# Designing a minibinder for the ERCC4 domain of EP364R

This site posed two chemical problems at once: a strand edge whose backbone needed hydrogen-bond partners, and hydrophobic side chains on both faces of the sheet, bordered by charges. The target was the ERCC4 domain of EP364R from African swine fever virus.

Target sequence: FLVADHREHHVIPFLKTDFHHMHQNPIQKNQAFLEIKQLFTGDYLICKSPSTILACIERKTYKDFAASLKDGRYKNRQKMLSLREQTNCQLYFFVEGPA

Starting 94-residue minibinder: MRFILILRDEKGERRREVSEKEVLEVMERKIEAVRSGKKKRGAALFEGEDGTIYFSAAPEDDPEEKLYLPLRNLRVVLRKFGFPMPKDDPLFYN

This is the structural model for those sequences.
Amino acid sequence: FLVADHREHHVIPFLKTDFHHMHQNPIQKNQAFLEIKQLFTGDYLICKSPSTILACIERKTYKDFAASLKDGRYKNRQKMLSLREQTNCQLYFFVEGPA
Amino acid sequence: MRFILILRDEKGERRREVSEKEVLEVMERKIEAVRSGKKKRGAALFEGEDGTIYFSAAPEDDPEEKLYLPLRNLRVVLRKFGFPMPKDDPLFYN
């Protein structure tokens, strides 16, 4: 199932629509659920179960990403790396170009 | 740090090692190519040394594309994990 951080305001309405359509189609596999809550690490989690995290997704602007590379310090990345060490999940960064 | 640039189109996948500076230059080139009208989309895919996947995308010069860009990237990953997400236009990393 998918867990979205509650602060993903622009994306959540579209996700709710996608997951609503999945649940109304009796032909489709309906094992995909959307949960919205406060996340400590990442903006999205893909989970097989409440205790099994398959992937963690963090969104960053190009500017924030570039700054983190030049600074050499990855505080938010350290949270992501720690999560991967604990769960063996796949890490994703979505680097979105300048608005 | 080193990254792998992953180039993927309908012909296949190619991989090239790049530096941090090259990652930024590739992203800037993709953004400029879209803004100048040379390319439809400025998307790039990178893998870090630690196996982390970086999706970089710039919208087309189209306000509607900018609105949906985070959703398109998310749908790509969700499909990889077996979610029956709505299909979007193909997203190439070239």

Nothing was measured in a lab; the structures were predicted, and every outcome was judged from the computed interface. Each mutant was built on and compared with the best design so far, the incumbent.

## V77F

V77F vs. the incumbent on predicted binding: advantage to the incumbent. V77, in the binder's second helix, sat against target I57, Y92 and F94. Phenylalanine kept those neighbours and reached target I46, but binder F81 lost touch with target A55. The ring may have crowded an already filled patch. Valine stayed.

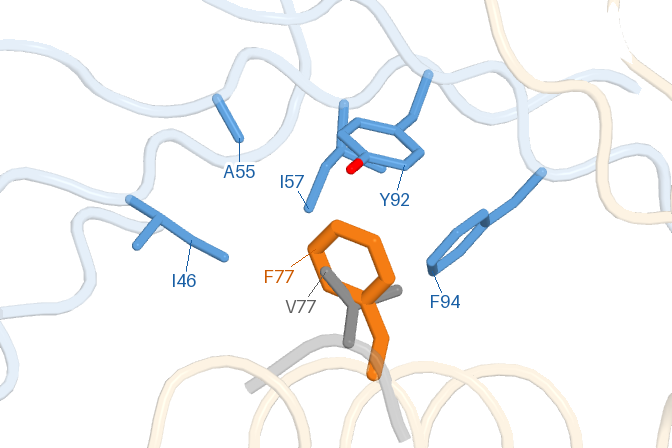
V77F beside target I46, I57, Y92 and F94, with the old side chain gray, the new one orange and target residues blue. Dashes in these pictures mark polar contacts in a single prediction; the description keeps to bonds found in a majority of the models.

## E20M+L74W+F81W

With E20M+L74W+F81W, the binder was predicted to underperform the incumbent by a wide margin. In the first helix, E20 had touched target L69. In the second, L74 had covered target L15, Y44 and F94, while F81 met target I46, L54, A55 and Y92. The mutant could not be placed reliably on the target and was dropped. Two tryptophans plausibly overfilled the interface, though no mutation could be blamed individually.

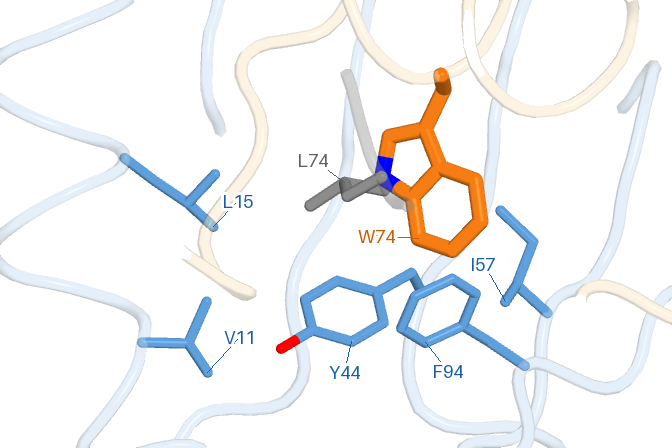
L74W with target V11, L15, Y44, I57 and F94.

## P70L

The short version for P70L: likely better binding. In the second helix, proline had rested against target R59 and E96. Leucine kept R59 and traded E96 for target V11 and F94, while binder L71 also reached V11. A longer side chain probably helped by getting past the charged rim to nonpolar surface. This mutant became the incumbent.

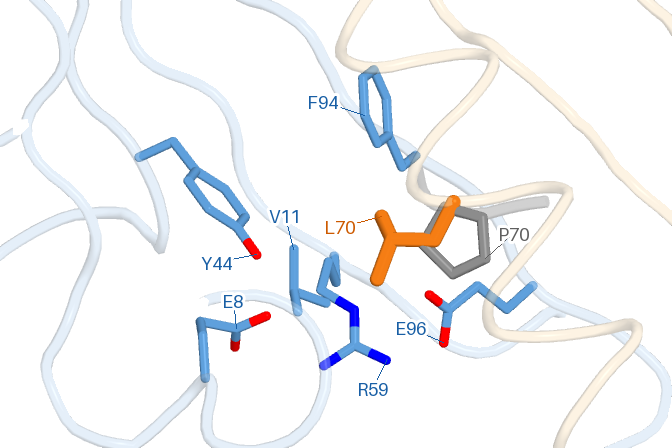
P70L among target V11, R59, F94 and E96.

## S56V

The S56V mutant's affinity was estimated to be close to the incumbent's. Serine, on the binder's fourth strand, only grazed target V95. Valine made fuller contact, but binder A57 lost its backbone hydrogen bond to target G97, so the changes may have cancelled. Serine was retained.

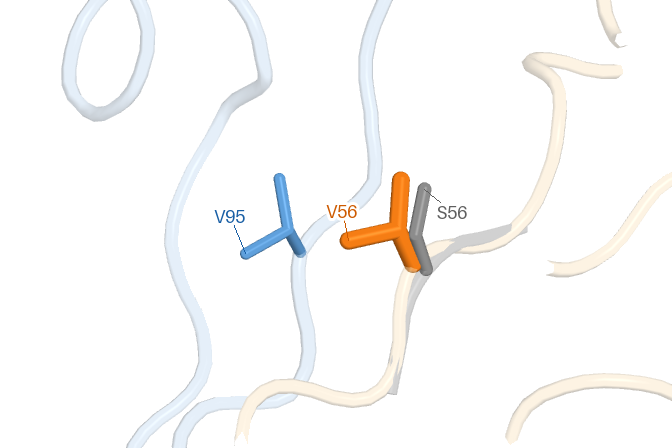
S56V next to target V95.

## P59S

P59S vs. the incumbent on modelled binding: advantage to the mutant. Near the end of the fourth strand, proline had only brushed target G97 and P98. Serine formed a backbone-to-backbone hydrogen bond with G97. Proline lacks an amide hydrogen and restricts the backbone, so replacing it probably let the strands pair further. P59S was carried forward alongside P70L.

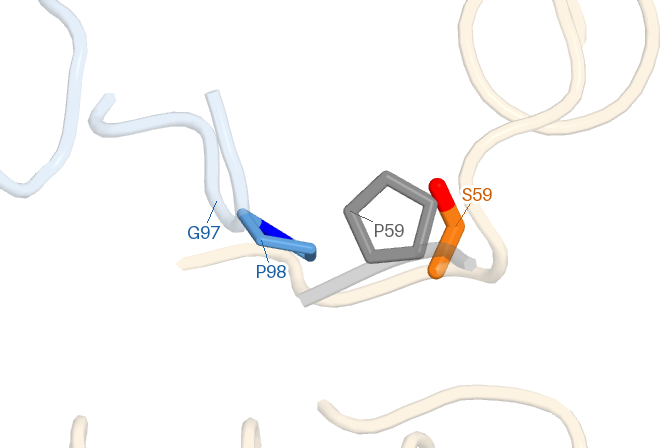
P59S beside target G97 and P98.

## S56V again

Reassessed with S59 present, S56V was predicted to perform like the incumbent. This time valine, like serine, hardly reached target V95. Binder F3 picked up target L69 and Y74, while binder L24 let go of target Y62 and F65. Contacts shifted without evident benefit, and the mutation was left out.

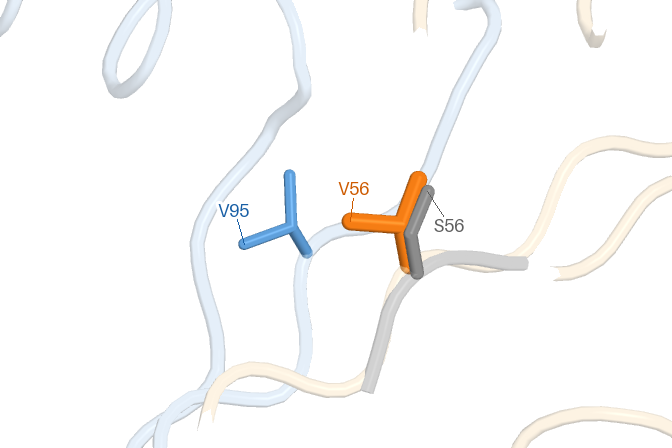
S56V and target V95.

## E20P+V23A+S59P

The short version for E20P+V23A+S59P: likely worse binding. In the first helix, P20 leaned on target L69 more than glutamate had, but A23 lost valine's contact with target F65. On the strand, P59 still touched target G97 but gave up the backbone bond. Lost pairing, a smaller hydrophobic side chain or a helical proline could each have contributed. The incumbent stood.

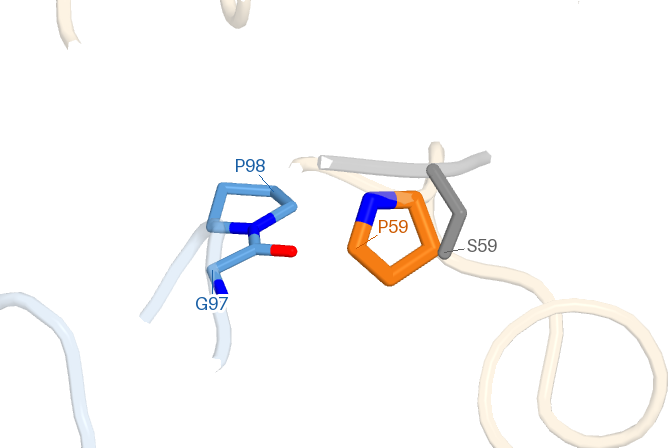
S59P with target G97 and P98.

## V23W+D50M+F55K

The affinity of V23W+D50M+F55K was estimated to be far lower than the incumbent's. W23 kept target F65 and added L69. In the loop before the fourth strand, M50 preserved a backbone hydrogen bond to target R84 and touched target R77 and L81, but forfeited aspartate's salt bridges to both arginines.

On the strand, F55 had lain against target Y92 and F94 and paired with the backbone of target F93 and V95. Lysine was left with only a packing contact to V95. Lost charge pairing and disrupted strand pairing were both plausible causes, inseparable here. All three mutations were discarded.

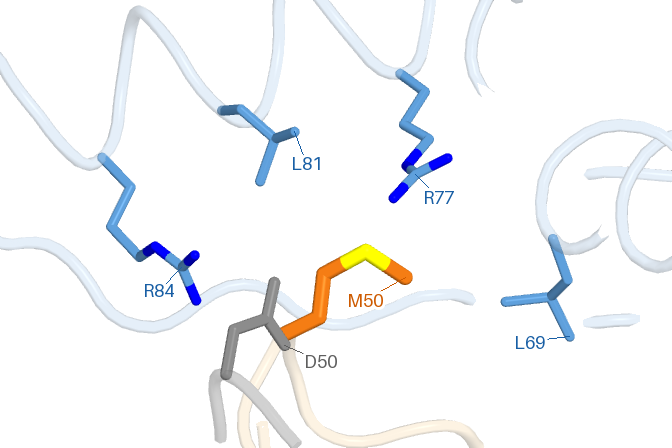
D50M with target R77, L81 and R84.

## F55L+S56V+F83V

F55L+S56V+F83V vs. the incumbent on computed binding: advantage to the mutant. L55 preserved phenylalanine's side-chain partners and backbone bonds, and V56 settled against target V95. In the loop after the second helix, V83 kept target F1 and I46 but gave up F19, M22 and A32.

Smaller side chains might have let the binder seat more comfortably, but the contacts did not clearly explain the gain. S56V alone had tied, and neither other mutation was isolated. The three went forward together.

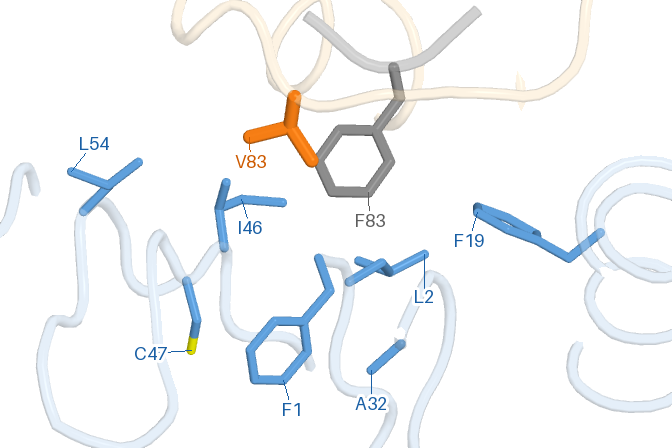
F83V with target F1, F19, A32 and I46.

## M27F

With M27F, the binder was expected to perform like the incumbent. In the first helix, methionine had contacted target Y62 and F65. Phenylalanine kept Y62 and exchanged F65 for target V95 and G97, apparently an even trade. Methionine stayed.

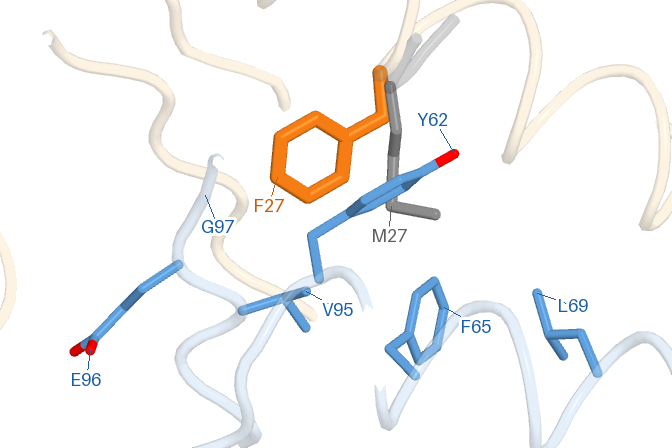
M27F among target Y62, F65, V95 and G97.

## L70K

The short version for L70K: likely no change in binding. Leucine had touched target V11, R59 and F94. Lysine still reached V11 and made a salt bridge with target E96, but lost F94 and brought its positive charge near R59. The salt bridge may have just paid for those costs. Leucine was kept.

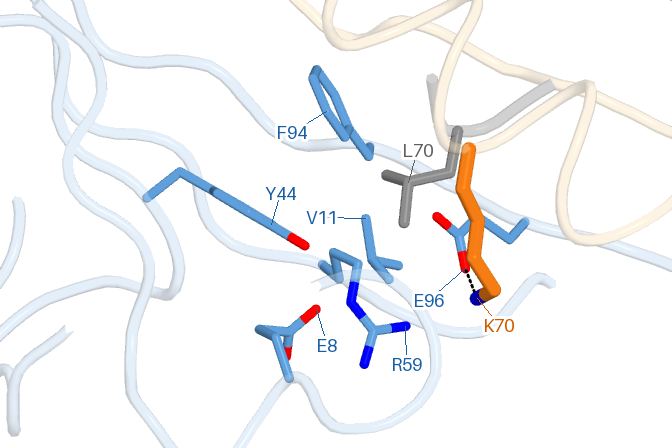
L70K among target V11, R59, F94 and E96.

## L55Y

The L55Y mutant's estimated affinity was close to the incumbent's. Like leucine, tyrosine lay against target Y92 and F94 and maintained backbone bonds to target F93 and V95. This strand position seemed to accept either an aliphatic or an aromatic side chain. L55 remained.

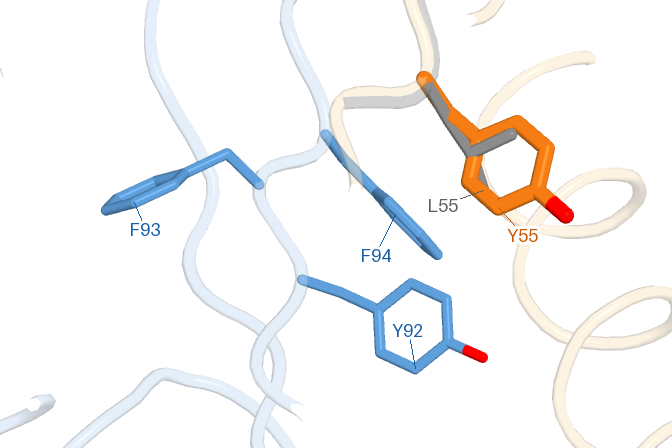
L55Y beside target Y92, F93 and F94.

## M85F

M85F vs. the incumbent on predicted binding: a tie. Both side chains only skimmed target F19 and M22 from the binder's C-terminal loop, so the ring probably buried little extra surface. It was not adopted.

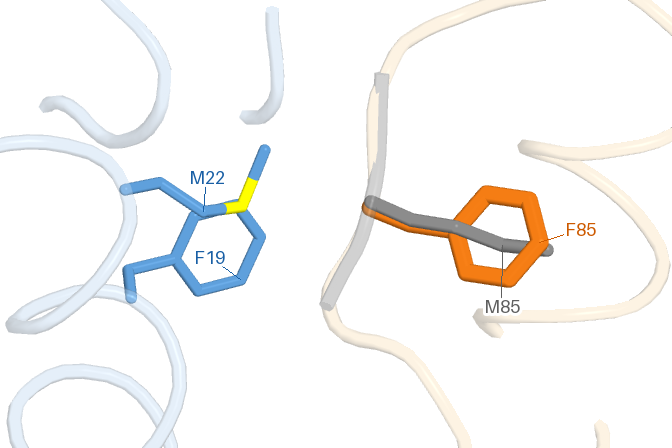
M85F near target F19 and M22.

## Y54V

On assessment, Y54V was predicted to match the incumbent. Valine, on the fourth strand, reached target F65 and F93 just as tyrosine had, although binder E20 lost its hydrogen bond to target Y74. A compact hydrophobic residue appeared sufficient, but brought no gain, and tyrosine stayed.

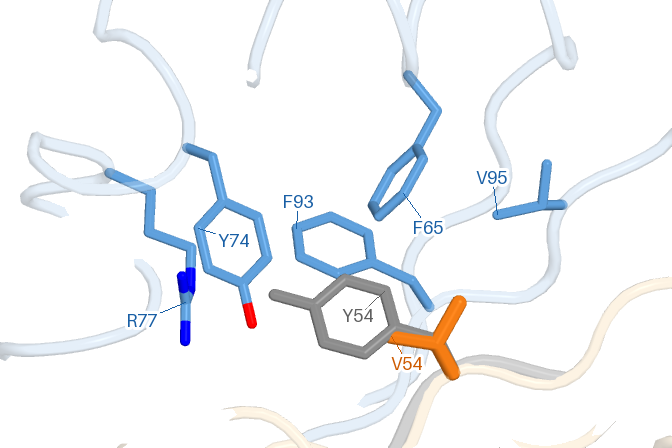
Y54V with target F65, Y74 and F93.

## L55F+S59P+P63E

The short version for L55F+S59P+P63E: binding likely unchanged. F55 reproduced leucine's contacts. P59 lost the backbone bonds to target G97 and A99 and touched target Y62 instead. Position 63, in the second helix, made no lasting target contact as either residue. The contacts did not explain why the lost pairing was tolerated; new packing or another mutation may have compensated. The incumbent was retained.

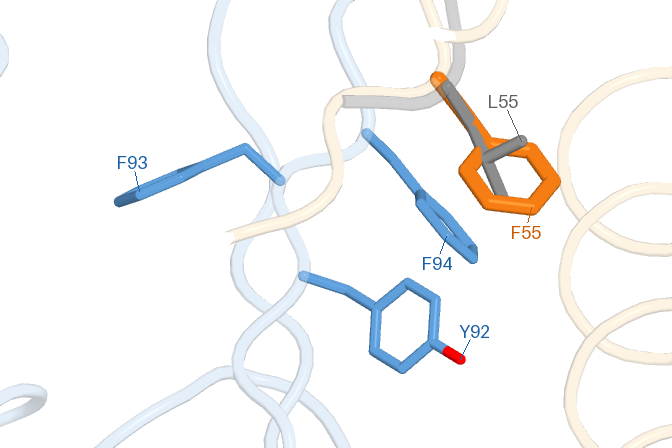
L55F beside target Y92, F93 and F94.

## The resulting design and what the target wants

The best design was P70L+P59S+F55L+S56V+F83V, predicted to bind far better than the start.

Final sequence: MRFILILRDEKGERRREVSEKEVLEVMERKIEAVRSGKKKRGAALFEGEDGTIYLVAASEDDPEEKLYLLLRNLRVVLRKFGVPMPKDDPLFYN

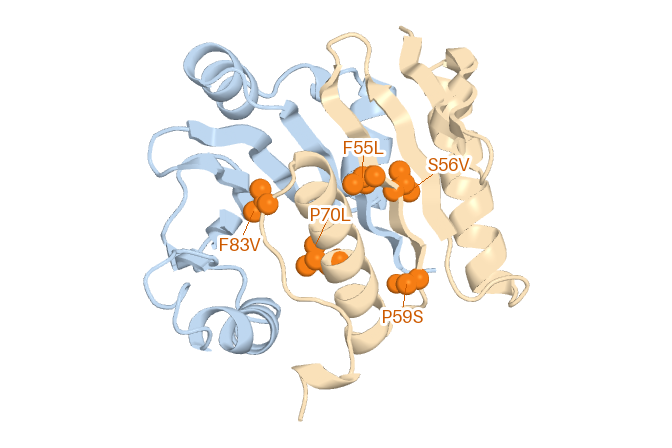
The whole final complex, with the target pale blue, the binder pale orange and side chains that differ from the start as orange spheres.

The predictions favored a central binder strand paired with the target's backbone, with I53, L55, A57 and S59 running along target L91 to A99. Leucine, phenylalanine and tyrosine all suited position 55, and position 54 accepted tyrosine or valine. Serine beat proline at 59 when tested alone, although one combination tolerated proline.

On either side, they favored hydrophobic side chains of fitting size. Binder V23, L24 and M27 covered the target helix from Y62 to K70. Binder L74, V77, F81 and V83 covered the opposite face, around target Y44, I46, Y92 and F94. Position 70 did best with enough length to reach target V11, as leucine or lysine. At the rim, binder D50 paired with target R77 and R84, and binder R75 with target D18.

The clearest thing to avoid was phenylalanine at 77. The predictions also disfavored combinations that put tryptophans at 74 and 81, joined prolines at 20 and 59 with alanine at 23, or removed the acid at 50 while putting lysine at 55, though none of those penalties could be assigned to a single mutation.